The target is a bacterial MmcQ/YjbR family DNA-binding protein.

Target sequence: MEKQTLIAHCLTYPNAVEDYPFADNDLTIMRHPSGGKWFACIMHLQGKLCINLKCDPVRSEFLRRTYKGVYPAWHMNKEHWNTVEVNSVPKGELFAMIAHSFELTAPKIPKAKPMRKTEK

Starting minibinder sequence: DLSHLSRREQIIYRIRNDDKYPRFGAVFLRQLEEAKRLGIDIDDDQLEFAWNHMHAKAGQYRSDADVADYFNNFLRRIAAN

Computed backbone of the complex, before any changes:
């Protein structure tokens, strides 16, 4: 999988934004809009296309035991983030890991409007 | 043993106590405090990544002004989001 194809997949998530906060590098940041959290960092490490993804620590432990190309994240909190060598995991698993990171980083949605009867 | 500190406080403690580039850490924290005064918000994941990424390149910066400019440009891009 090429970097541009991976970016395109990340952009299919609701309101996902592609950003380059570091002017001097290969680092592509995928984030939520309006100053939102990062859900993916895409870069090359030692010539390999990699993506940093947020993950529940229990699921991280399982993924790291299952896939040699999943390990504690580069530059990020190693309990909650993994680095994934993109071509070392099945596409279905990679896309599931991206979806999980996107959900974990999503802004908290306020509850329904106050002071009015609510019909959902 | 920093377990009684918030995650933000733990990150700041590591930066303040960096033995390899103590001057770099001081400049980085000064710029972070200035951003806070200007209402620029940065979350803990963004802060930790920015520190680790810039720290890995610390030998490439020629002056305190270069460090401040690089981090300030990053902070301004975050604020524009």
């Amino acid at each position: 999988m090429e970097k541009q194809t991976l970016i395109a997949h990340c952009l299919t998530y609701p309101n996902a934004v592609e950003d380059y906060p570091f002017a001097d590098n290969d680092l592509t940041i995928m984030r939520h809009p309006s100053g939102g959290k990062w859900f993916a960092c895409i870069m090359h490490l030692q010539g390999k296309l990699c993506i940093n993804l947020k993950c529940d620590p229990v699921r991280s432990e399982f993924l790291r035991r299952t896939y040699k190309g999943v390990y504690p994240a580069w530059h990020m909190n190693k309990e909650h983030w993994n680095t994934v060598e993109v071509n070392s995991v099945p596409k279905g698993e990679l896309f599931a890991m991206i979806a999980h990171s996107f959900e974990l980083t999503a802004p908290k949605i306020p509850k329904a409007k106050p002071m009015r009867k609510t019909e959902k | 043993d920093l377990s009684h500190l918030s995650r933000r406080e733990q990150i700041i403690y590591r930066i303040r106590n960096d033995d390899k580039y103590p001057r770099f850490g001081a400049v980085f924290l000064r710029q972070l405090e200035e951003a806070k005064r200007l209402g620029i918000d940065i979350d803990d994941d963004q802060l930790e990544f920015a520190w680790n990424h810039m720290h890995a390149k610390a030998g490439q910066y020629r002056s305190d002004a270069d460090v401040a400019d690089y981090f300030n440009n990053f902070l301004r891009r975050i604020a524009a989001n």

All structures and binding outcomes here are computed predictions, with no affinity measurements behind them.

Trial 1 makes the mutation Asp45→Phe in binder helix 3, and predicted affinity decreases sharply. The original aspartate forms a salt bridge with target Lys54 and both hydrogen-bonds to and rests against target Trp81. Phenylalanine can supply neither polar interaction, which may explain why no reliable binding mode emerges.

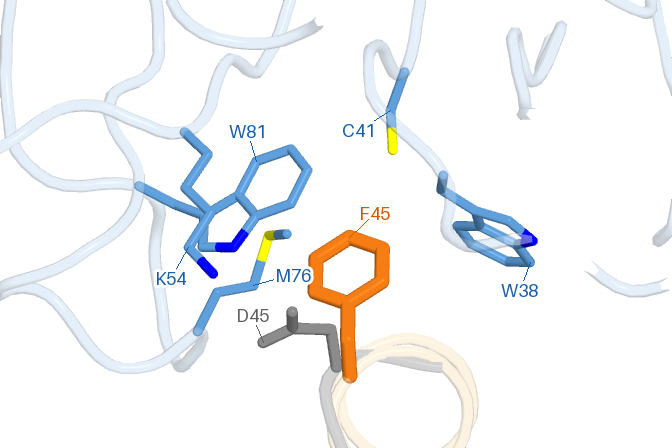
Asp45→Phe near target Lys54 and Trp81, with the old side chain gray, the new one orange and target residues blue. Dashes in these pictures mark polar contacts in a single prediction; the text goes by what most predictions agree on, which may be fewer bonds.

Trial 2, His53→Gln in helix 3, leaves predicted affinity essentially unchanged. Histidine lies against target Phe22, Leu27 and His75; glutamine still meets Phe22 and Leu27 and hydrogen-bonds to His75. The exchange appears even, and the starting design remains the incumbent.

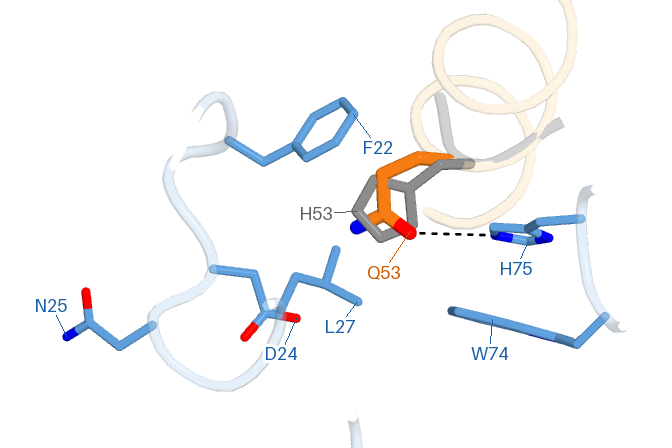
His53→Gln beside target Phe22, Leu27 and His75.

In trial 3, Gln46→Lys in helix 3 gives a poorer predicted binder. Lysine keeps the contact with target Trp38 and adds hydrogen bonds to the backbone of target Gly35 and Gly36. However, binder Phe49 loses contact with target Trp74, a cost that may outweigh the new bonds.

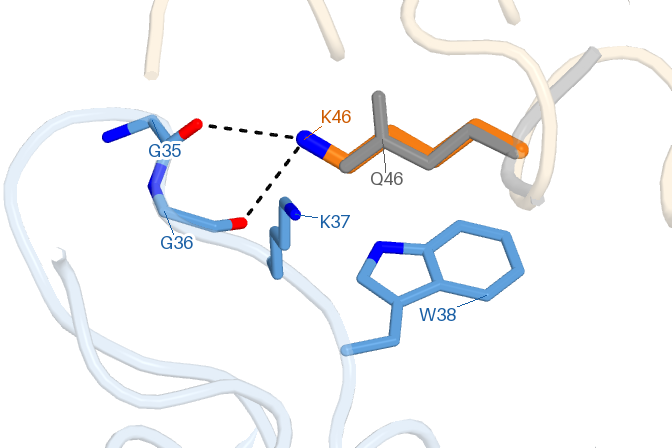
Gln46→Lys near target Gly35, Gly36 and Trp38.

Trial 4 combines Asp45→Tyr/His53→Met, and predicted affinity decreases greatly. The binder cannot be placed with confidence. Removing the charge that pairs with target Lys54 is a plausible cause, although this trial alone cannot separate the mutations.

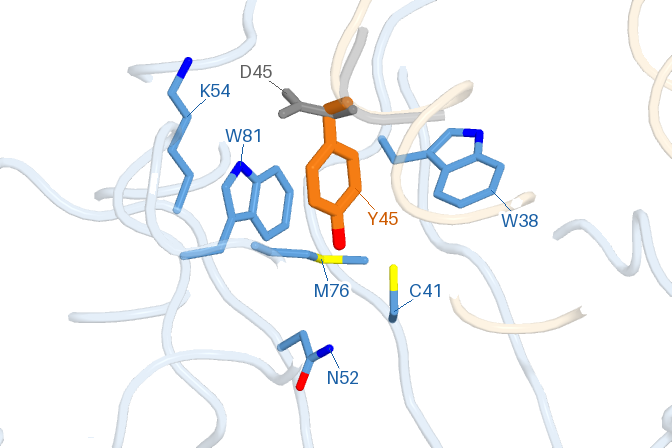
Asp45→Tyr with target Lys54, Met76 and Trp81.

Trial 5 tests Asp45→Tyr alone, giving a much poorer predicted binder. Tyrosine nestles among target Trp38, Cys41, Trp74 and Trp81 and hydrogen-bonds to target Asn52, but the salt bridge is gone. The binder shifts: despite new contacts elsewhere, its Phe49 leaves target His75 and Met76, and its own Asn52 loses a hydrogen bond to the His75 backbone. This mutation could therefore account for trial 4 by itself.

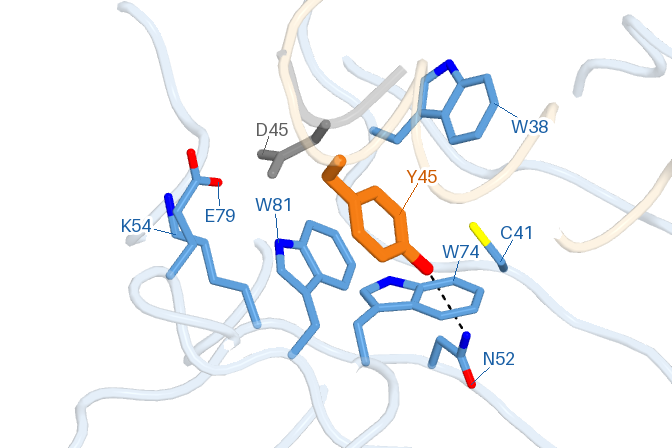
Asp45→Tyr among target Trp38, Cys41, Asn52, Trp74 and Trp81.

With Asn52→Gln in binder helix 3, trial 6 decreases predicted affinity. Glutamine still touches target His75 but no longer hydrogen-bonds to its backbone, perhaps because the extra methylene carries the amide too far. The salt bridge between binder Lys57 and target Asp24 also disappears.

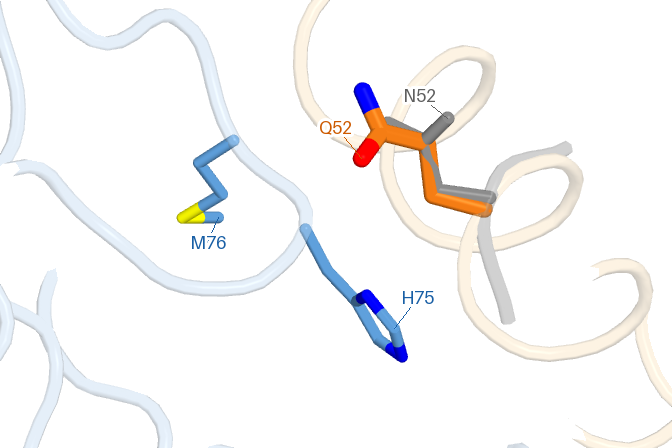
Binder Asn52→Gln beside target His75 and Met76.

Trial 7 introduces Phe49→Trp/Lys57→His in helix 3 and yields a far poorer predicted binder, with no dependable docking arrangement. In the incumbent, Phe49 occupies a largely hydrophobic pocket formed by target Phe22, Leu27, Trp38, Cys41, Trp74, His75 and Met76. Tryptophan may crowd this pocket, while histidine is a weak substitute for lysine opposite target Asp24; either could contribute.

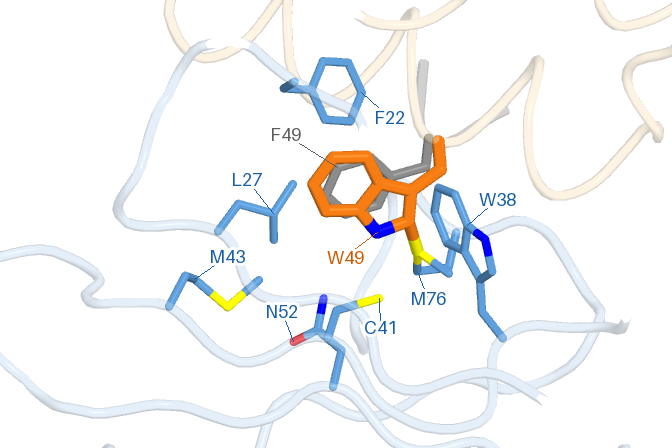
Phe49→Trp with target Phe22, Leu27, Trp38 and Met76.

In trial 8, Phe49→Gln decreases predicted affinity steeply, and the modelled complex becomes uncertain. A flexible, polar amide probably cannot replace the phenyl ring against the pocket's aromatic and aliphatic walls.

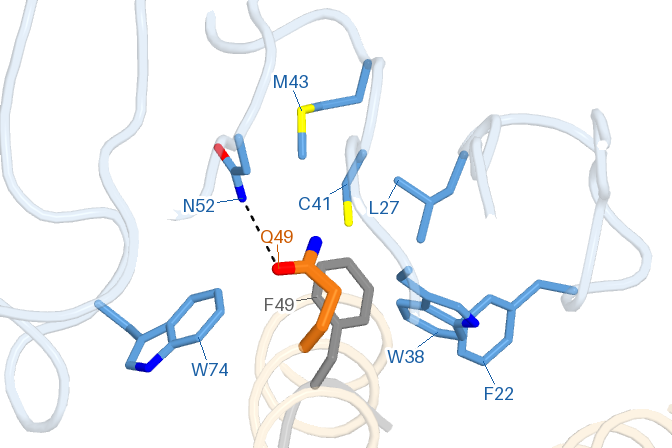
Phe49→Gln with target Phe22, Leu27, Trp38 and Trp74.

Trial 9, Asp45→Gln, produces a much poorer predicted binder that lacks a well-defined position on the target. Glutamine can form hydrogen bonds but is longer and uncharged, suggesting that polarity alone does not satisfy target Lys54 and Trp81.

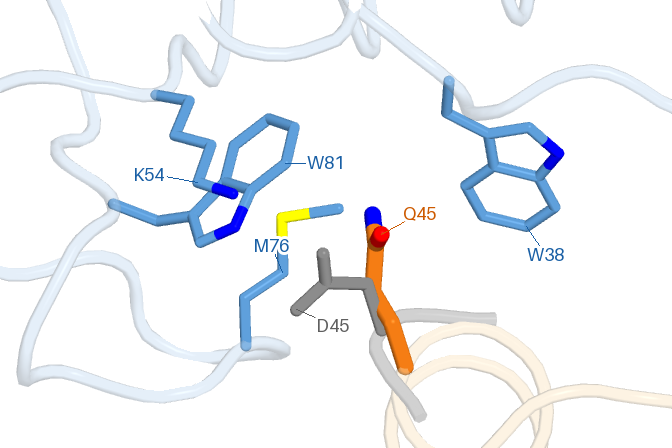
Asp45→Gln near target Lys54 and Trp81.

Trial 10 makes Tyr70→Glu in helix 4, and predicted affinity increases greatly. Tyrosine simply leans on target Phe22; glutamate preserves that contact and adds a hydrogen bond to the backbone of target Ala23. A carboxylate is a good acceptor for a loop's exposed backbone NH, which may explain the gain even as binder Asn81 loses contacts with target Arg31 and Gly35. This variant becomes the incumbent.

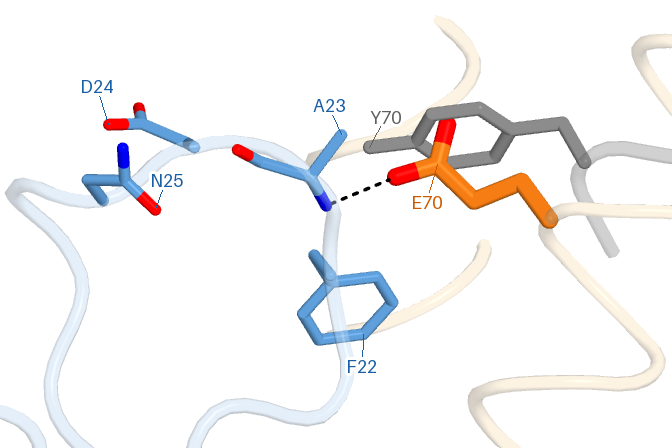
Tyr70→Glu beside target Phe22 and Ala23.

Trial 11 adds Ala65→Gln/Ile78→Val in helix 4, and the result is a better predicted binder. Neither residue at position 65 engages the target consistently. Isoleucine at 78 grazes target Gly35 and Trp38, whereas valine grazes only Gly35. These contacts do not explain the gain, and neither mutation can be credited separately. Both are carried forward.

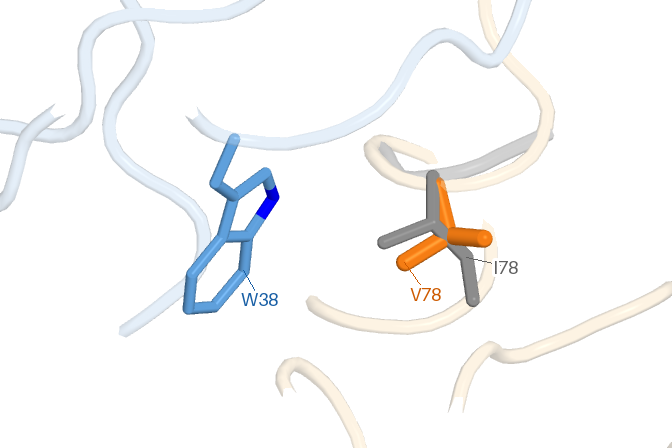
Ile78→Val near target Trp38.

In trial 12, Ala50→Glu/Phe74→Leu decreases predicted affinity severely, leaving no trustworthy binding mode. Binder Ala50, in helix 3, sits against target Phe22. Binder Phe74, in helix 4, contacts target Pro21, Phe22 and Trp38 and shares a backbone hydrogen bond with Pro21. Burying a charge, removing an aromatic ring, or both may disrupt this nonpolar cluster.

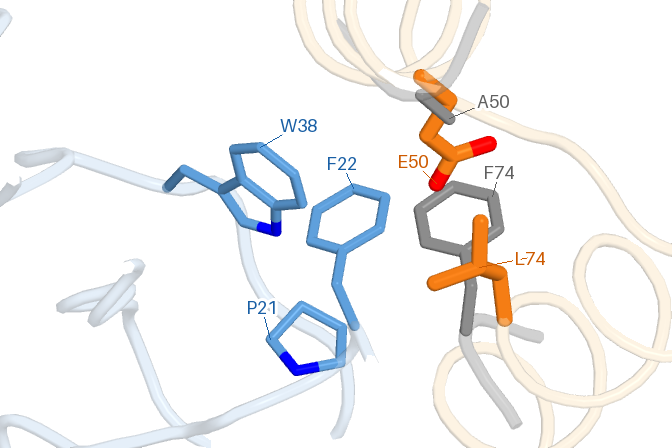
Ala50→Glu/Phe74→Leu around target Pro21, Phe22 and Trp38.

Trial 13, Asn73→Gln in helix 4, increases predicted affinity. Asparagine hydrogen-bonds to the backbone of target Pro21. Glutamine instead bonds to the backbone of target Tyr20 and Phe22 while lying against Pro21 and Phe22, so its extra reach seems to suit this loop. The mutation joins the incumbent.

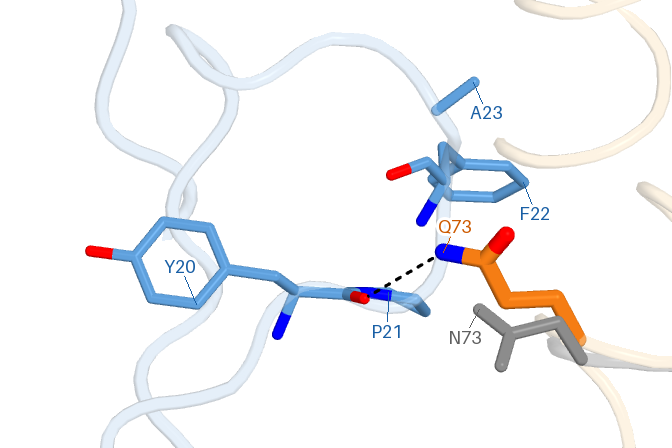
Asn73→Gln alongside target Tyr20, Pro21 and Phe22.

Trial 14 substitutes Gln73→Tyr and gives a far poorer predicted binder. The ring still touches target Pro21 and Phe22, but glutamine's hydrogen bonds vanish. Binder Glu70 also loses its Phe22 contact and its bond to target Ala23, and binder Phe74 its backbone bond to Pro21. Nonpolar contact apparently cannot replace this network.

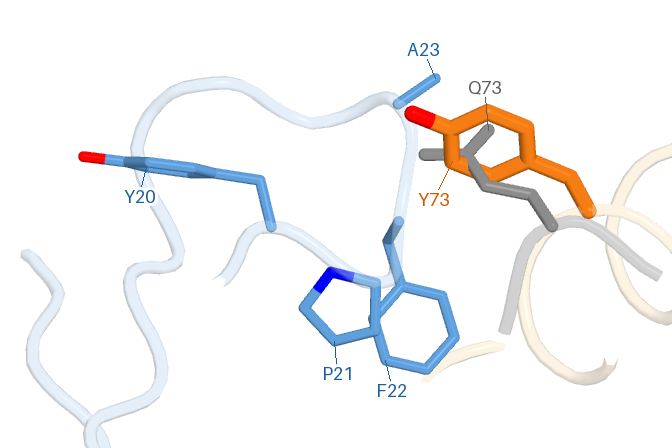
Gln73→Tyr alongside target Tyr20, Pro21, Phe22 and Ala23.

With Gln46→Leu/Phe49→Tyr in trial 15, predicted affinity decreases sharply, and no convincing complex emerges. Leucine removes an amide beside target Trp38, while tyrosine brings a hydroxyl to the position that fills the hydrophobic pocket. An unsatisfied buried hydroxyl would be costly, but the paired mutations leave the cause unresolved.

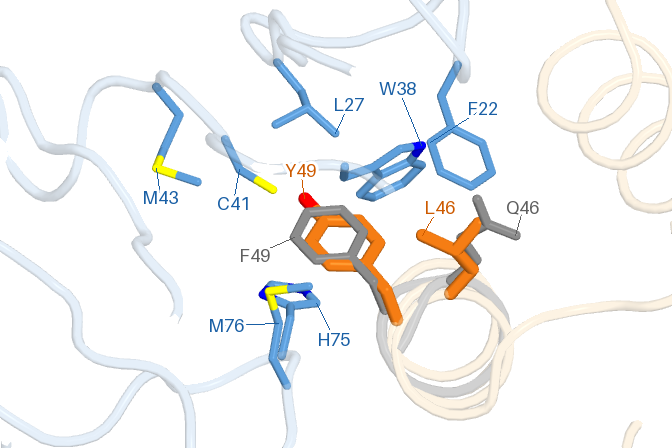
Gln46→Leu/Phe49→Tyr with target Phe22, Leu27, Trp38 and Cys41.

Trial 16, Asp45→Asn, yields a much poorer predicted binder. Asparagine stays against target Trp81 but loses both the hydrogen bond to it and the salt bridge to target Lys54. Binder Glu70 and Gln73 also give up loop contacts, although binder Arg77 gains some with target Tyr20. Because asparagine nearly matches aspartate in shape, charge is probably the essential feature.

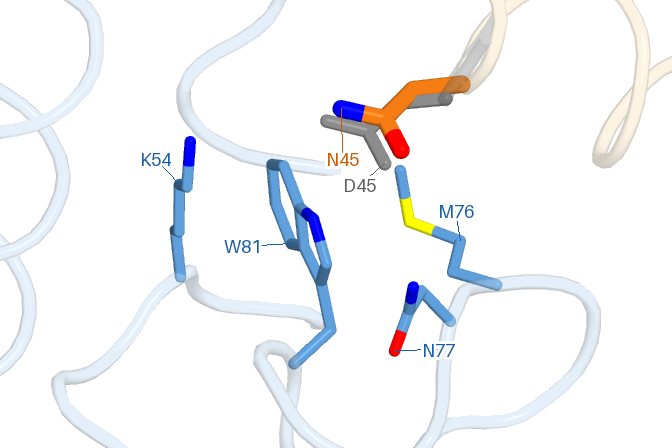
Asp45→Asn near target Lys54 and Trp81.

Trial 17 pairs Asp45→Trp/Gln73→Phe, and predicted affinity decreases greatly. The binder's placement is unresolved. Aromatic rings replace both the partner of target Lys54 and the amide that bonds to target Tyr20 and Phe22. Earlier single mutations suggest that either loss could be damaging.

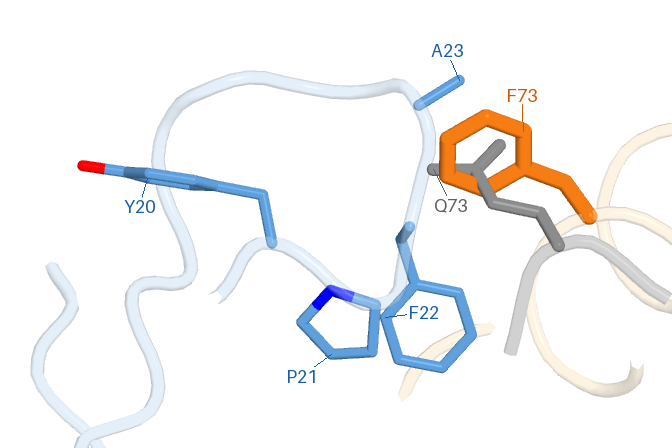
Gln73→Phe beside target Tyr20, Pro21 and Phe22.

In trial 18, Glu70→Val makes a far poorer predicted binder. Glutamate touches target Phe22 and Ala23 and hydrogen-bonds to the Ala23 backbone; the short, nonpolar valine makes no lasting contact. Binder Gln73 also loses its hydrogen bonds and its contact with target Pro21, suggesting that positions 70 and 73 support each other. A restored salt bridge between binder Lys57 and target Asp24 does not compensate.

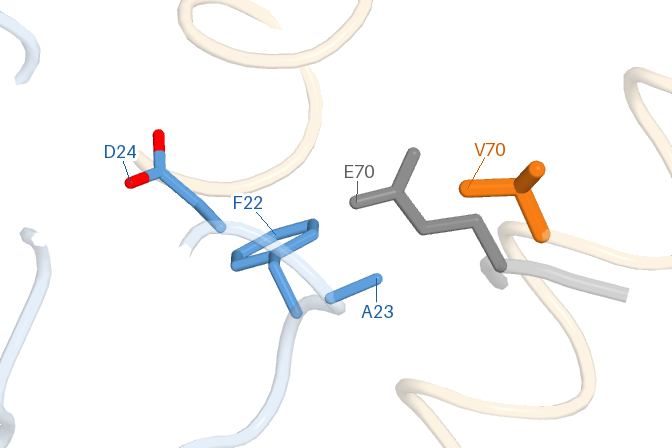
Glu70→Val near target Phe22, Ala23 and Asp24.

The best design overall is the incumbent from trial 13, which carries Ala65→Gln/Tyr70→Glu/Asn73→Gln/Ile78→Val. It is a far better predicted binder than the start, and its interface is modelled with confidence.

Final sequence: DLSHLSRREQIIYRIRNDDKYPRFGAVFLRQLEEAKRLGIDIDDDQLEFAWNHMHAKAGQYRSDQDVADEFNQFLRRVAAN

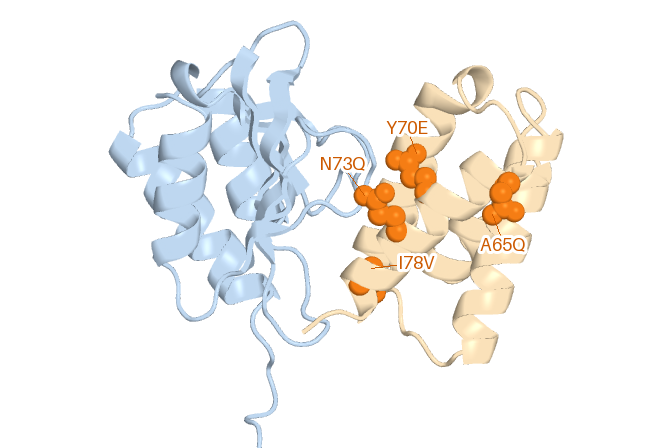
The whole final complex, with the target pale blue, the binder pale orange and side chains that differ from the start as orange spheres.

Against this target, the predictions favor a binder anchored through helix 3, with Asp45 pairing its charge with target Lys54 and Phe49 filling the hydrophobic pocket. Around these anchors, they prefer glutamine to lysine at binder position 46 and asparagine to glutamine at 52, while 53 accepts histidine or glutamine. On helix 4, they favor Glu70 and Gln73, polar side chains long enough to lie against the target's Tyr20–Ala23 loop and hydrogen-bond to its backbone. Binder Ala50 and Phe74 are best retained beside target Phe22, although they are tested only together.

The predictions disfavor neutral or bulky replacements at binder position 45, glutamine at 49, tyrosine or valine at 70, and aromatic rings at 73. Larger rings at 49 also look risky, on the evidence of paired mutations alone. In these models, extra contacts do not make up for losing the salt bridge to target Lys54 or the hydrogen bonds to the target loop.